# Side-chain swaps in a minibinder against a DUF6457 domain-containing protein

The starting design was a 65-residue minibinder that laid its third helix along a largely helical surface of the target, a DUF6457 domain-containing protein. Its first two helices and a loop added flanking contacts. All structures and binding outcomes described here came from computation rather than experiment.

Target sequence: MAVDDEMQVLSEWCEQLAKALQIPDLDVDQELLLDVARKAADQVIHAAAPVTAYMVGYVAGHKAGGGNAEGSREATARAADIAFRLCEDRANSKDGGGAGHTGVM

Starting design: MSLIEIVIKSGEEMAEAARKGDPKKFLKVLRDLEDELSKHGINSPPVFYYLAYLASYKVALRENS

Structure prediction before any mutation:
Amino acid sequence: MAVDDEMQVLSEWCEQLAKALQIPDLDVDQELLLDVARKAADQVIHAAAPVTAYMVGYVAGHKAGGGNAEGSREATARAADIAFRLCEDRANSKDGGGAGHTGVM
Amino acid sequence: MSLIEIVIKSGEEMAEAARKGDPKKFLKVLRDLEDELSKHGINSPPVFYYLAYLASYKVALRENS
Repeated sequence: MAVDDEMQVLSEWCEQLAKALQIPDLDVDQELLLDVARKAADQVIHAAAPVTAYMVGYVAGHKAGGGNAEGSREATARAADIAFRLCEDRANSKDGGGAGHTGVM
Repeated sequence: MSLIEIVIKSGEEMAEAARKGDPKKFLKVLRDLEDELSKHGINSPPVFYYLAYLASYKVALRENS
């Protein structure tokens, strides 16, 4: 299955699921979510990807439920940015500042 | 139990495990969900990440509403 077809199937499924969960107006930045999840898997361990995605969604939902005027998209982006920075900090400690080779001290 | 009901229940269990500080329970619930979704043909890692996001969002929204 081509990548474009997979993203279309994912988008359609997510829309159906959001309707079933009674949050049909939720605007999800799918690319951002996938990027932060993959970054966590690469920089921490594979299991960190779904855990990170869950934590981002929990924070976003909590802010939305608290009567906060902040939209779910912005709450998601802010939580994802925190996760990205933690992954970057781990990557920098591991790589010594950005060569991308594990052999670099 | 329908697929959607399974996802919602799993999200609630994951939220409870997170609240209690029980990472083993959290990961077990997630793995069980992945296995269940596989039975329905949902095997793509991006699908699992999105489902985890939506389930947690819904649980947190309900708790704080």

Binder Tyr49, Tyr50, Tyr53 and Tyr57 covered a mostly nonpolar stretch of the target, while residues from all three binder helices gathered around target Tyr54. Each variant was compared with the parent sequence, meaning the best design up to that point. Residues below belong to the binder unless assigned to the target.

## Contacts with target Ala64 and Tyr54

The L61V swap shortened a helix 3 leucine that rested on target Ala64. The model indicated an interface of about the same strength, and the parent sequence was retained. Val61 touched target Gly61 instead, while Tyr57 picked up target Ala64, which may have compensated.

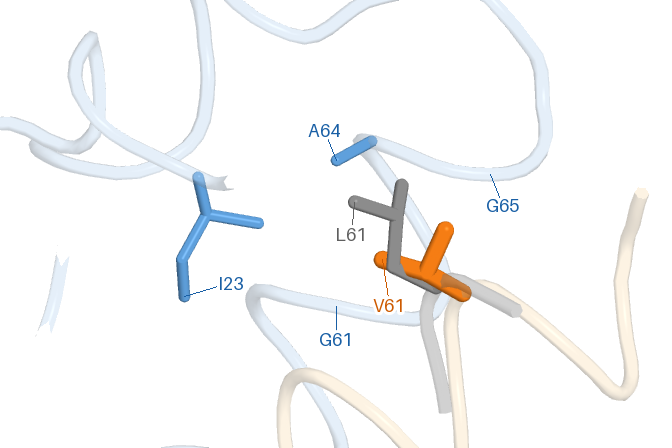
L61V with the old side chain in gray, the new one in orange, and target Ile23, Gly61, Ala64 and Gly65 in blue. These views use one predicted model apiece and draw its polar contacts as dashes; the text follows the consensus of the predictions, so the two can differ.

In helix 1, A15G removed a methyl group from a residue that both touched target Tyr54 and hydrogen-bonded to it through the backbone. After the swap, the binder was predicted to hold on about as tightly as the parent sequence, so Ala15 stayed. Glycine preserved the hydrogen bond, suggesting that the lost packing contributed little.

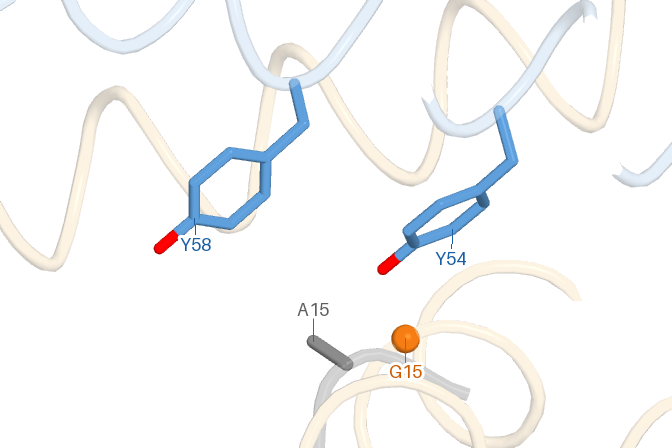
A15G beside target Tyr54 and Tyr58.

## Along helix 3 and the adjoining loop

L51T placed a small polar residue where leucine had lain against target Trp13 and Leu17. The computed outcome was a binder likely far tighter than the parent sequence, and the swap was carried forward. Thr51 still touched target Leu17 and now hydrogen-bonded to target Trp13, while Leu30 gained contact with target Val51. Threonine probably suited this site because its hydroxyl can partner the indole NH while its methyl group maintains nonpolar packing.

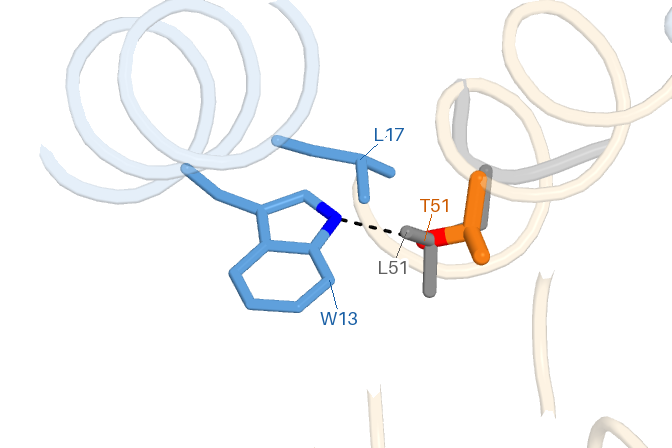
L51T with target Trp13 and Leu17.

Y50L+S56G+N64V altered three helix 3 positions. Tyr50 had touched target Leu10, Cys14, Val28 and Leu33; Ser56 had hydrogen-bonded to the target backbone at Tyr54 and Tyr58, and Asn64 to that of target His62. In the model, this variant seemed to bind more strongly, and it became the parent sequence. Leu50 met target Leu10, Gln30 and Leu33, Gly56 only grazed the target, and Val64 lay against target His62 and Gly65. A better steric fit may have outweighed the lost hydrogen bonds, although this comparison could not credit any single swap.

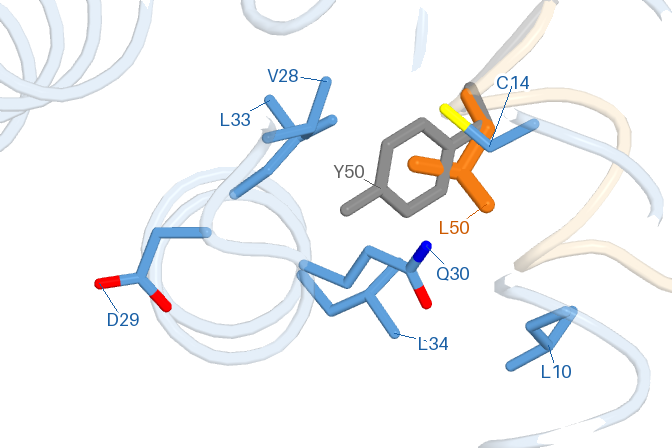
Y50L among target Leu10, Cys14, Val28, Gln30, Leu33 and Leu34.

R62K exchanged basic residues at a helix 3 position with no lasting target contact. With it applied, predicted binding was maintained, and the parent sequence stood. Lys62 also made no persistent contact, which presumably explained the indifference.

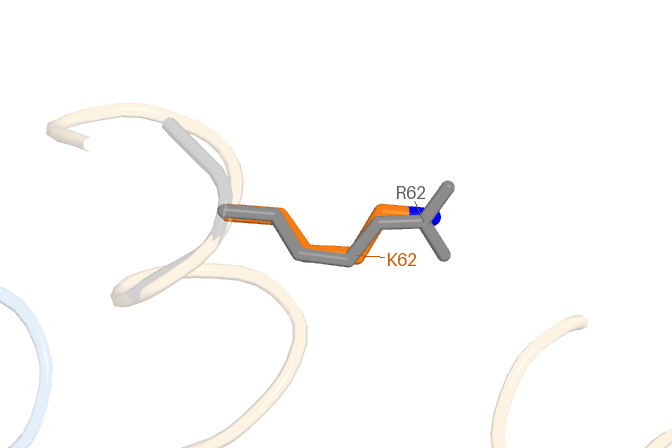
R62K, with no target residue near enough to be drawn.

A55Y+K58M+A60M enlarged two alanines and removed a charge. Ala55 had touched target Tyr54, and Ala60 target Tyr58, Gly61 and His62; Lys58 had lain along target Leu21 and Ile23, hydrogen-bonding to the backbone of the former. This binder was predicted to underperform the parent sequence by a wide margin and was discarded. Tyr55 additionally reached target Leu21, Met60 kept the alanine's neighbors, and Met58 lost both the hydrogen bond and target Ile23. The missing bond, crowding at the former alanines, or both could have been responsible.

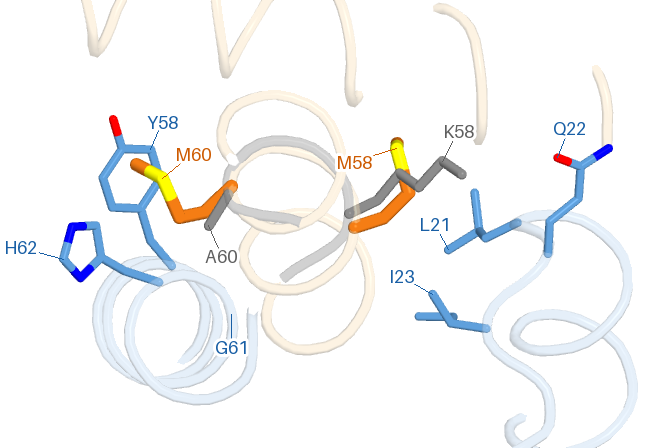
A60M and K58M near target Leu21, Ile23, Tyr58, Gly61 and His62.

E63S shortened a glutamate near the end of helix 3 that touched and hydrogen-bonded to target Tyr58. According to the model, interface strength was essentially intact, and Glu63 was kept. Ser63 merely brushed target Tyr58 and His62. The hydrogen bond apparently added little, perhaps because water competes well for such peripheral groups.

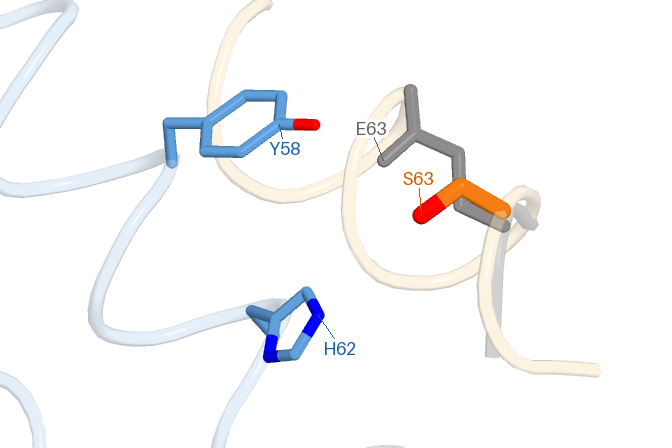
E63S next to target Tyr58 and His62.

I42V+Y53W+L61W spanned the loop and helix 3. Ile42 had touched target Trp13, and Leu61 target Ile23, while Tyr53 sat among target Val28, Leu33, Ala53, Val56 and Gly57 and hydrogen-bonded to target Thr76. After these swaps, the modelled binder held on more loosely than the parent sequence and was set aside. Trp53 added target Leu26 but lost the hydrogen bond, Val42 scarcely reached target Trp13, and Trp61 moved to target Gly61 and Gly65. The lost bond was a plausible cause, though it was not isolated here.

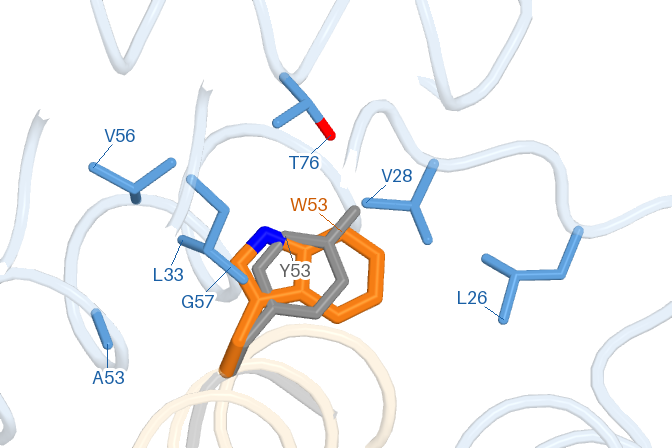
Y53W surrounded by target Leu26, Val28, Leu33, Ala53, Val56, Gly57 and Thr76.

## The two ends of helix 3

P46E introduced a charge at the start of helix 3, where proline contacted target Leu10 and Leu34. The prediction placed this binder on par with the parent sequence, which was retained. Glu46 kept both contacts and formed a salt bridge with target Arg38. The cost of desolvating and ordering the charged side chains may have cancelled their attraction.

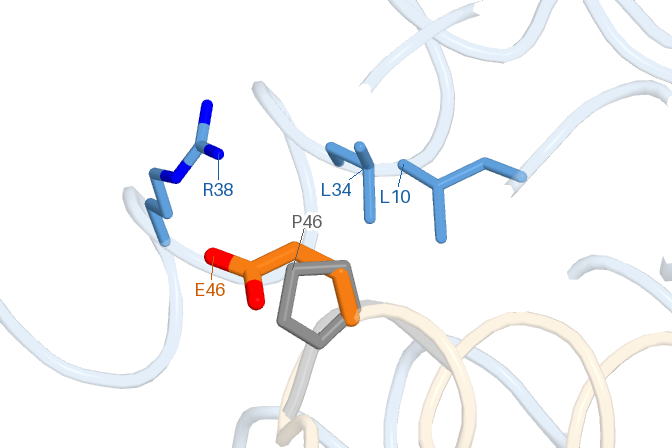
P46E with target Leu10, Leu34 and Arg38.

At the opposite end, V64S replaced the valine lying on target His62 and Gly65. The variant appeared in the model to bind about as strongly as the parent sequence and was not adopted. Ser64 touched only target Gly65, implying that nonpolar packing against target His62 was dispensable at this position.

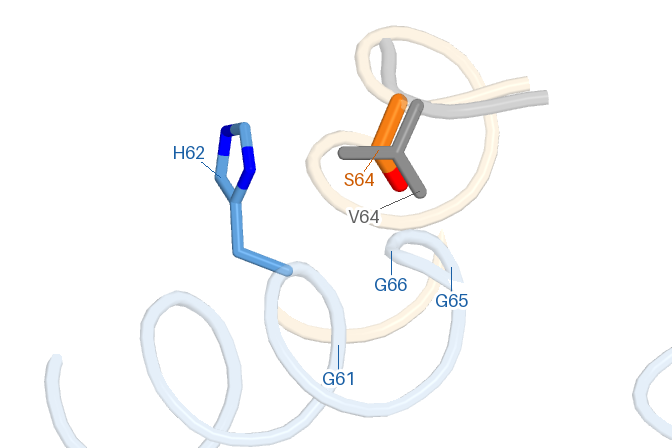
V64S beside target Gly61, His62, Gly65 and Gly66.

## Around target Tyr54

A52S added a hydroxyl to a helix 3 alanine resting on target Tyr54. With this swap, computed binding was enhanced, and the variant became the parent sequence. Ser52 kept the same partner without a new hydrogen bond to the target. Elsewhere, Leu50 gained target Cys14 and Leu34, while Val7 lost target Leu21 and Tyr57 lost target Ile23. These shifts did not clearly explain the gain.

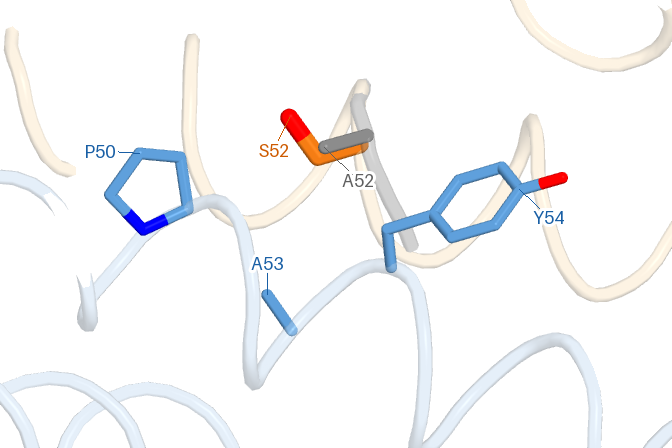
A52S near target Pro50, Ala53 and Tyr54.

A18L enlarged a helix 1 residue that had made no consistent contact with the target. The resulting binder was predicted to fall short of the parent sequence and was dropped. Leu18 reached target Met55, but Phe26 lost that same partner, so the leucine may have disturbed existing packing.

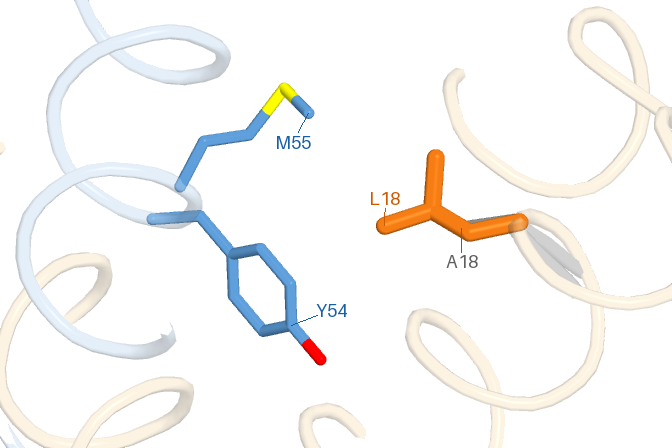
A18L with target Tyr54 and Met55.

## The binding face of helix 3 and its flanks

I42W+K58M+A60L changed the loop residue on target Trp13, the lysine bonded to the backbone of target Leu21, and the alanine against target Tyr58, Gly61 and His62. The model reported a greatly weakened interface, and the parent sequence stood. Trp42 added target Val9, but Met58 made no hydrogen bond, Leu60 kept only target His62, and Glu63 parted from target Tyr58. Bulk at position 60 may have pushed the helix away, compounding the loss of the lysine's bond.

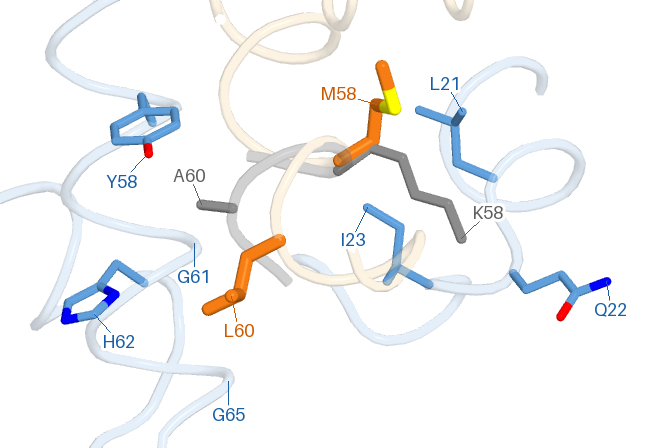
K58M and A60L near target Leu21, Ile23, Tyr58, Gly61 and His62.

V64N restored the starting residue where valine touched target His62 and Gly65. After this reversion, the binder was expected to hold on more loosely than the parent sequence, so Val64 remained. Asn64 kept both contacts and regained its hydrogen bond to the backbone of target His62. Since serine had been tolerated earlier, polarity alone was an unlikely explanation; the larger amide may have cost more to desolvate than its bond repaid.

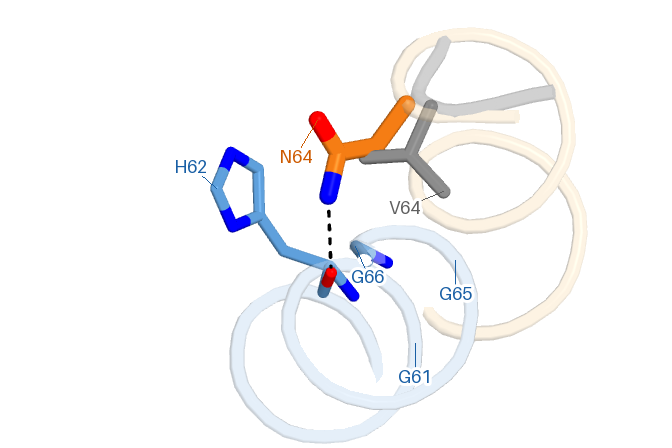
V64N beside target Gly61, His62, Gly65 and Gly66.

Y53M+K58I+A60L replaced the tyrosine bonded to target Thr76, the lysine bonded to target Leu21, and the alanine over target Gly61. The computed result was a binder likely far looser than the parent sequence, and it was rejected. Both hydrogen bonds disappeared, Met53 no longer reached target Val56 or Thr76, and Leu60 lost target Gly61. Any of the three swaps could have contributed.

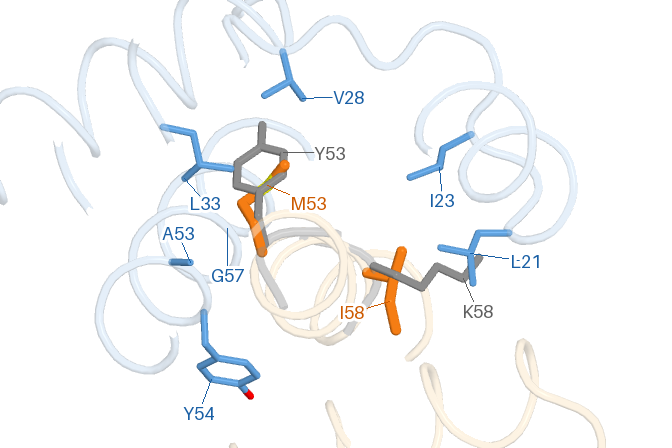
Y53M and K58I with target Leu21, Ile23, Val28, Leu33, Ala53 and Gly57.

P46A removed the proline ring that lay against target Leu10 and Leu34. The modelled variant seemed to bind about as strongly as the parent sequence, and Pro46 was kept. Ala46 preserved both contacts. Together with the glutamate result, this suggested that quite different side chains could supply the modest packing needed here.

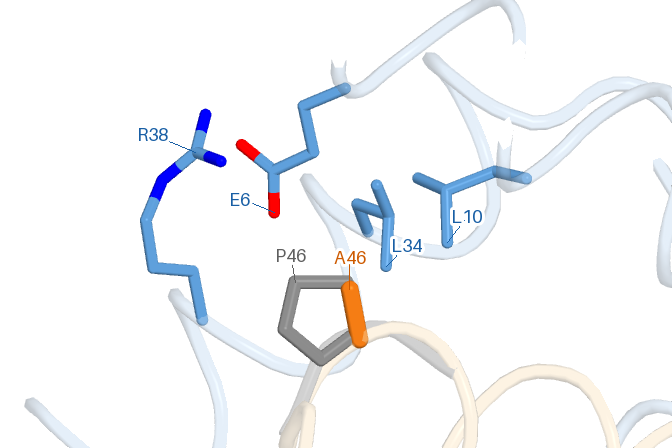
P46A near target Glu6, Leu10, Leu34 and Arg38.

Y53F deleted only the hydroxyl through which Tyr53 bonded to target Thr76. With it applied, predicted binding was sharply reduced, and the tyrosine stayed. Phe53 touched all the same target residues but could not form the hydrogen bond. The hydroxyl therefore appeared to be a major contributor, plausibly because it satisfied a polar group in otherwise nonpolar surroundings.

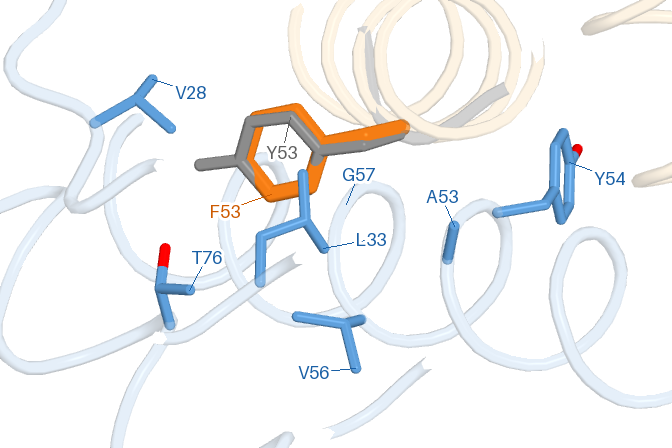
Y53F among target Val28, Leu33, Ala53, Val56, Gly57 and Thr76.

G11I+M14L+P46E combined swaps in helices 1 and 3. Gly11 had hydrogen-bonded through its backbone to target Tyr54, Met14 had leaned on that same residue, and Pro46 had touched target Leu10 and Leu34. This binder was predicted to underperform the parent sequence and was not kept. Ile11 reached target Leu21 and Leu14 stayed on target Tyr54, but positions 11 and 15 lost their backbone bonds to that tyrosine. Glu46 again paired with target Arg38, though it now also lay near the like charge of target Glu6. Because P46E alone had been neutral in an earlier parent sequence, the helix 1 swaps were the likelier cause.

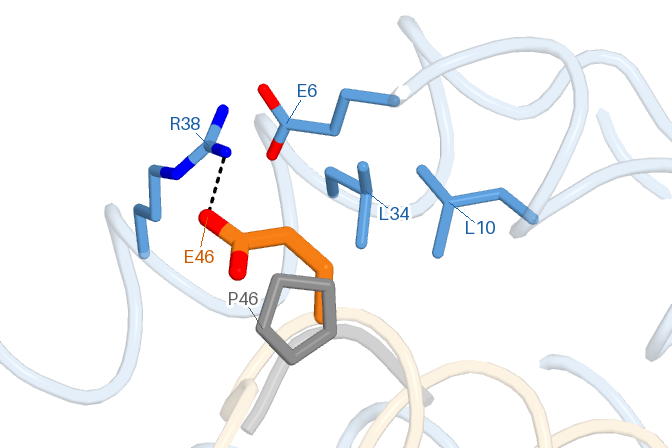
P46E with target Glu6, Leu10, Leu34 and Arg38.

## The interface as a whole

The best design carried Y50L+L51T+A52S+S56G+N64V. It was predicted to bind far better than the starting design, with a confidently modelled interface.

Final design: MSLIEIVIKSGEEMAEAARKGDPKKFLKVLRDLEDELSKHGINSPPVFYLTSYLAGYKVALREVS

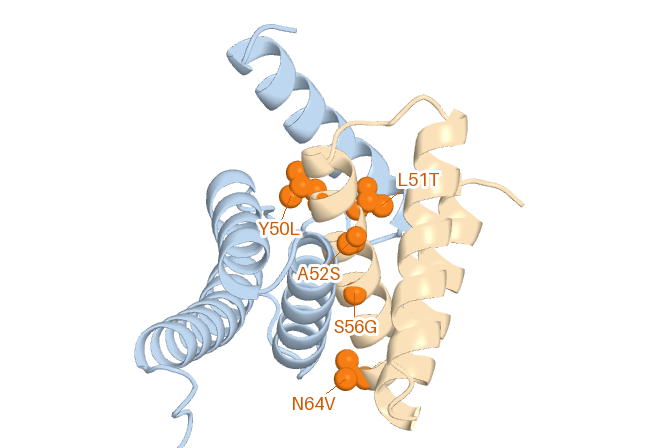
The final complex, with the target in pale blue, the binder in pale orange, and side chains that differ from the start as orange spheres.

The predictions favored a helix that covered the target's nonpolar surface while placing hydroxyls against particular partners. The clearest cases were tyrosine at binder position 53, bonded to target Thr76, and threonine at 51, bonded to target Trp13. Serine was preferred to alanine at 52, and valine to asparagine at 64, where serine was also tolerated. Leu50 and Gly56 were supported only as part of a combination. Tyr49, Tyr57 and Phe26 supplied broad packing but were never varied.

The predictions argued most directly against losing the Tyr53 hydroxyl. They also disfavored replacing Lys58 with a nonpolar residue while enlarging Ala60, changes never tested apart, and adding bulk to helix 1 at position 18 and possibly 11. Positions 15, 46, 61, 62 and 63 tolerated the single swaps tried without benefit. An added salt bridge or hydrogen bond at the ends of helix 3 brought no predicted gain, whereas the hydrogen bonds from positions 51 and 53 appeared to matter greatly.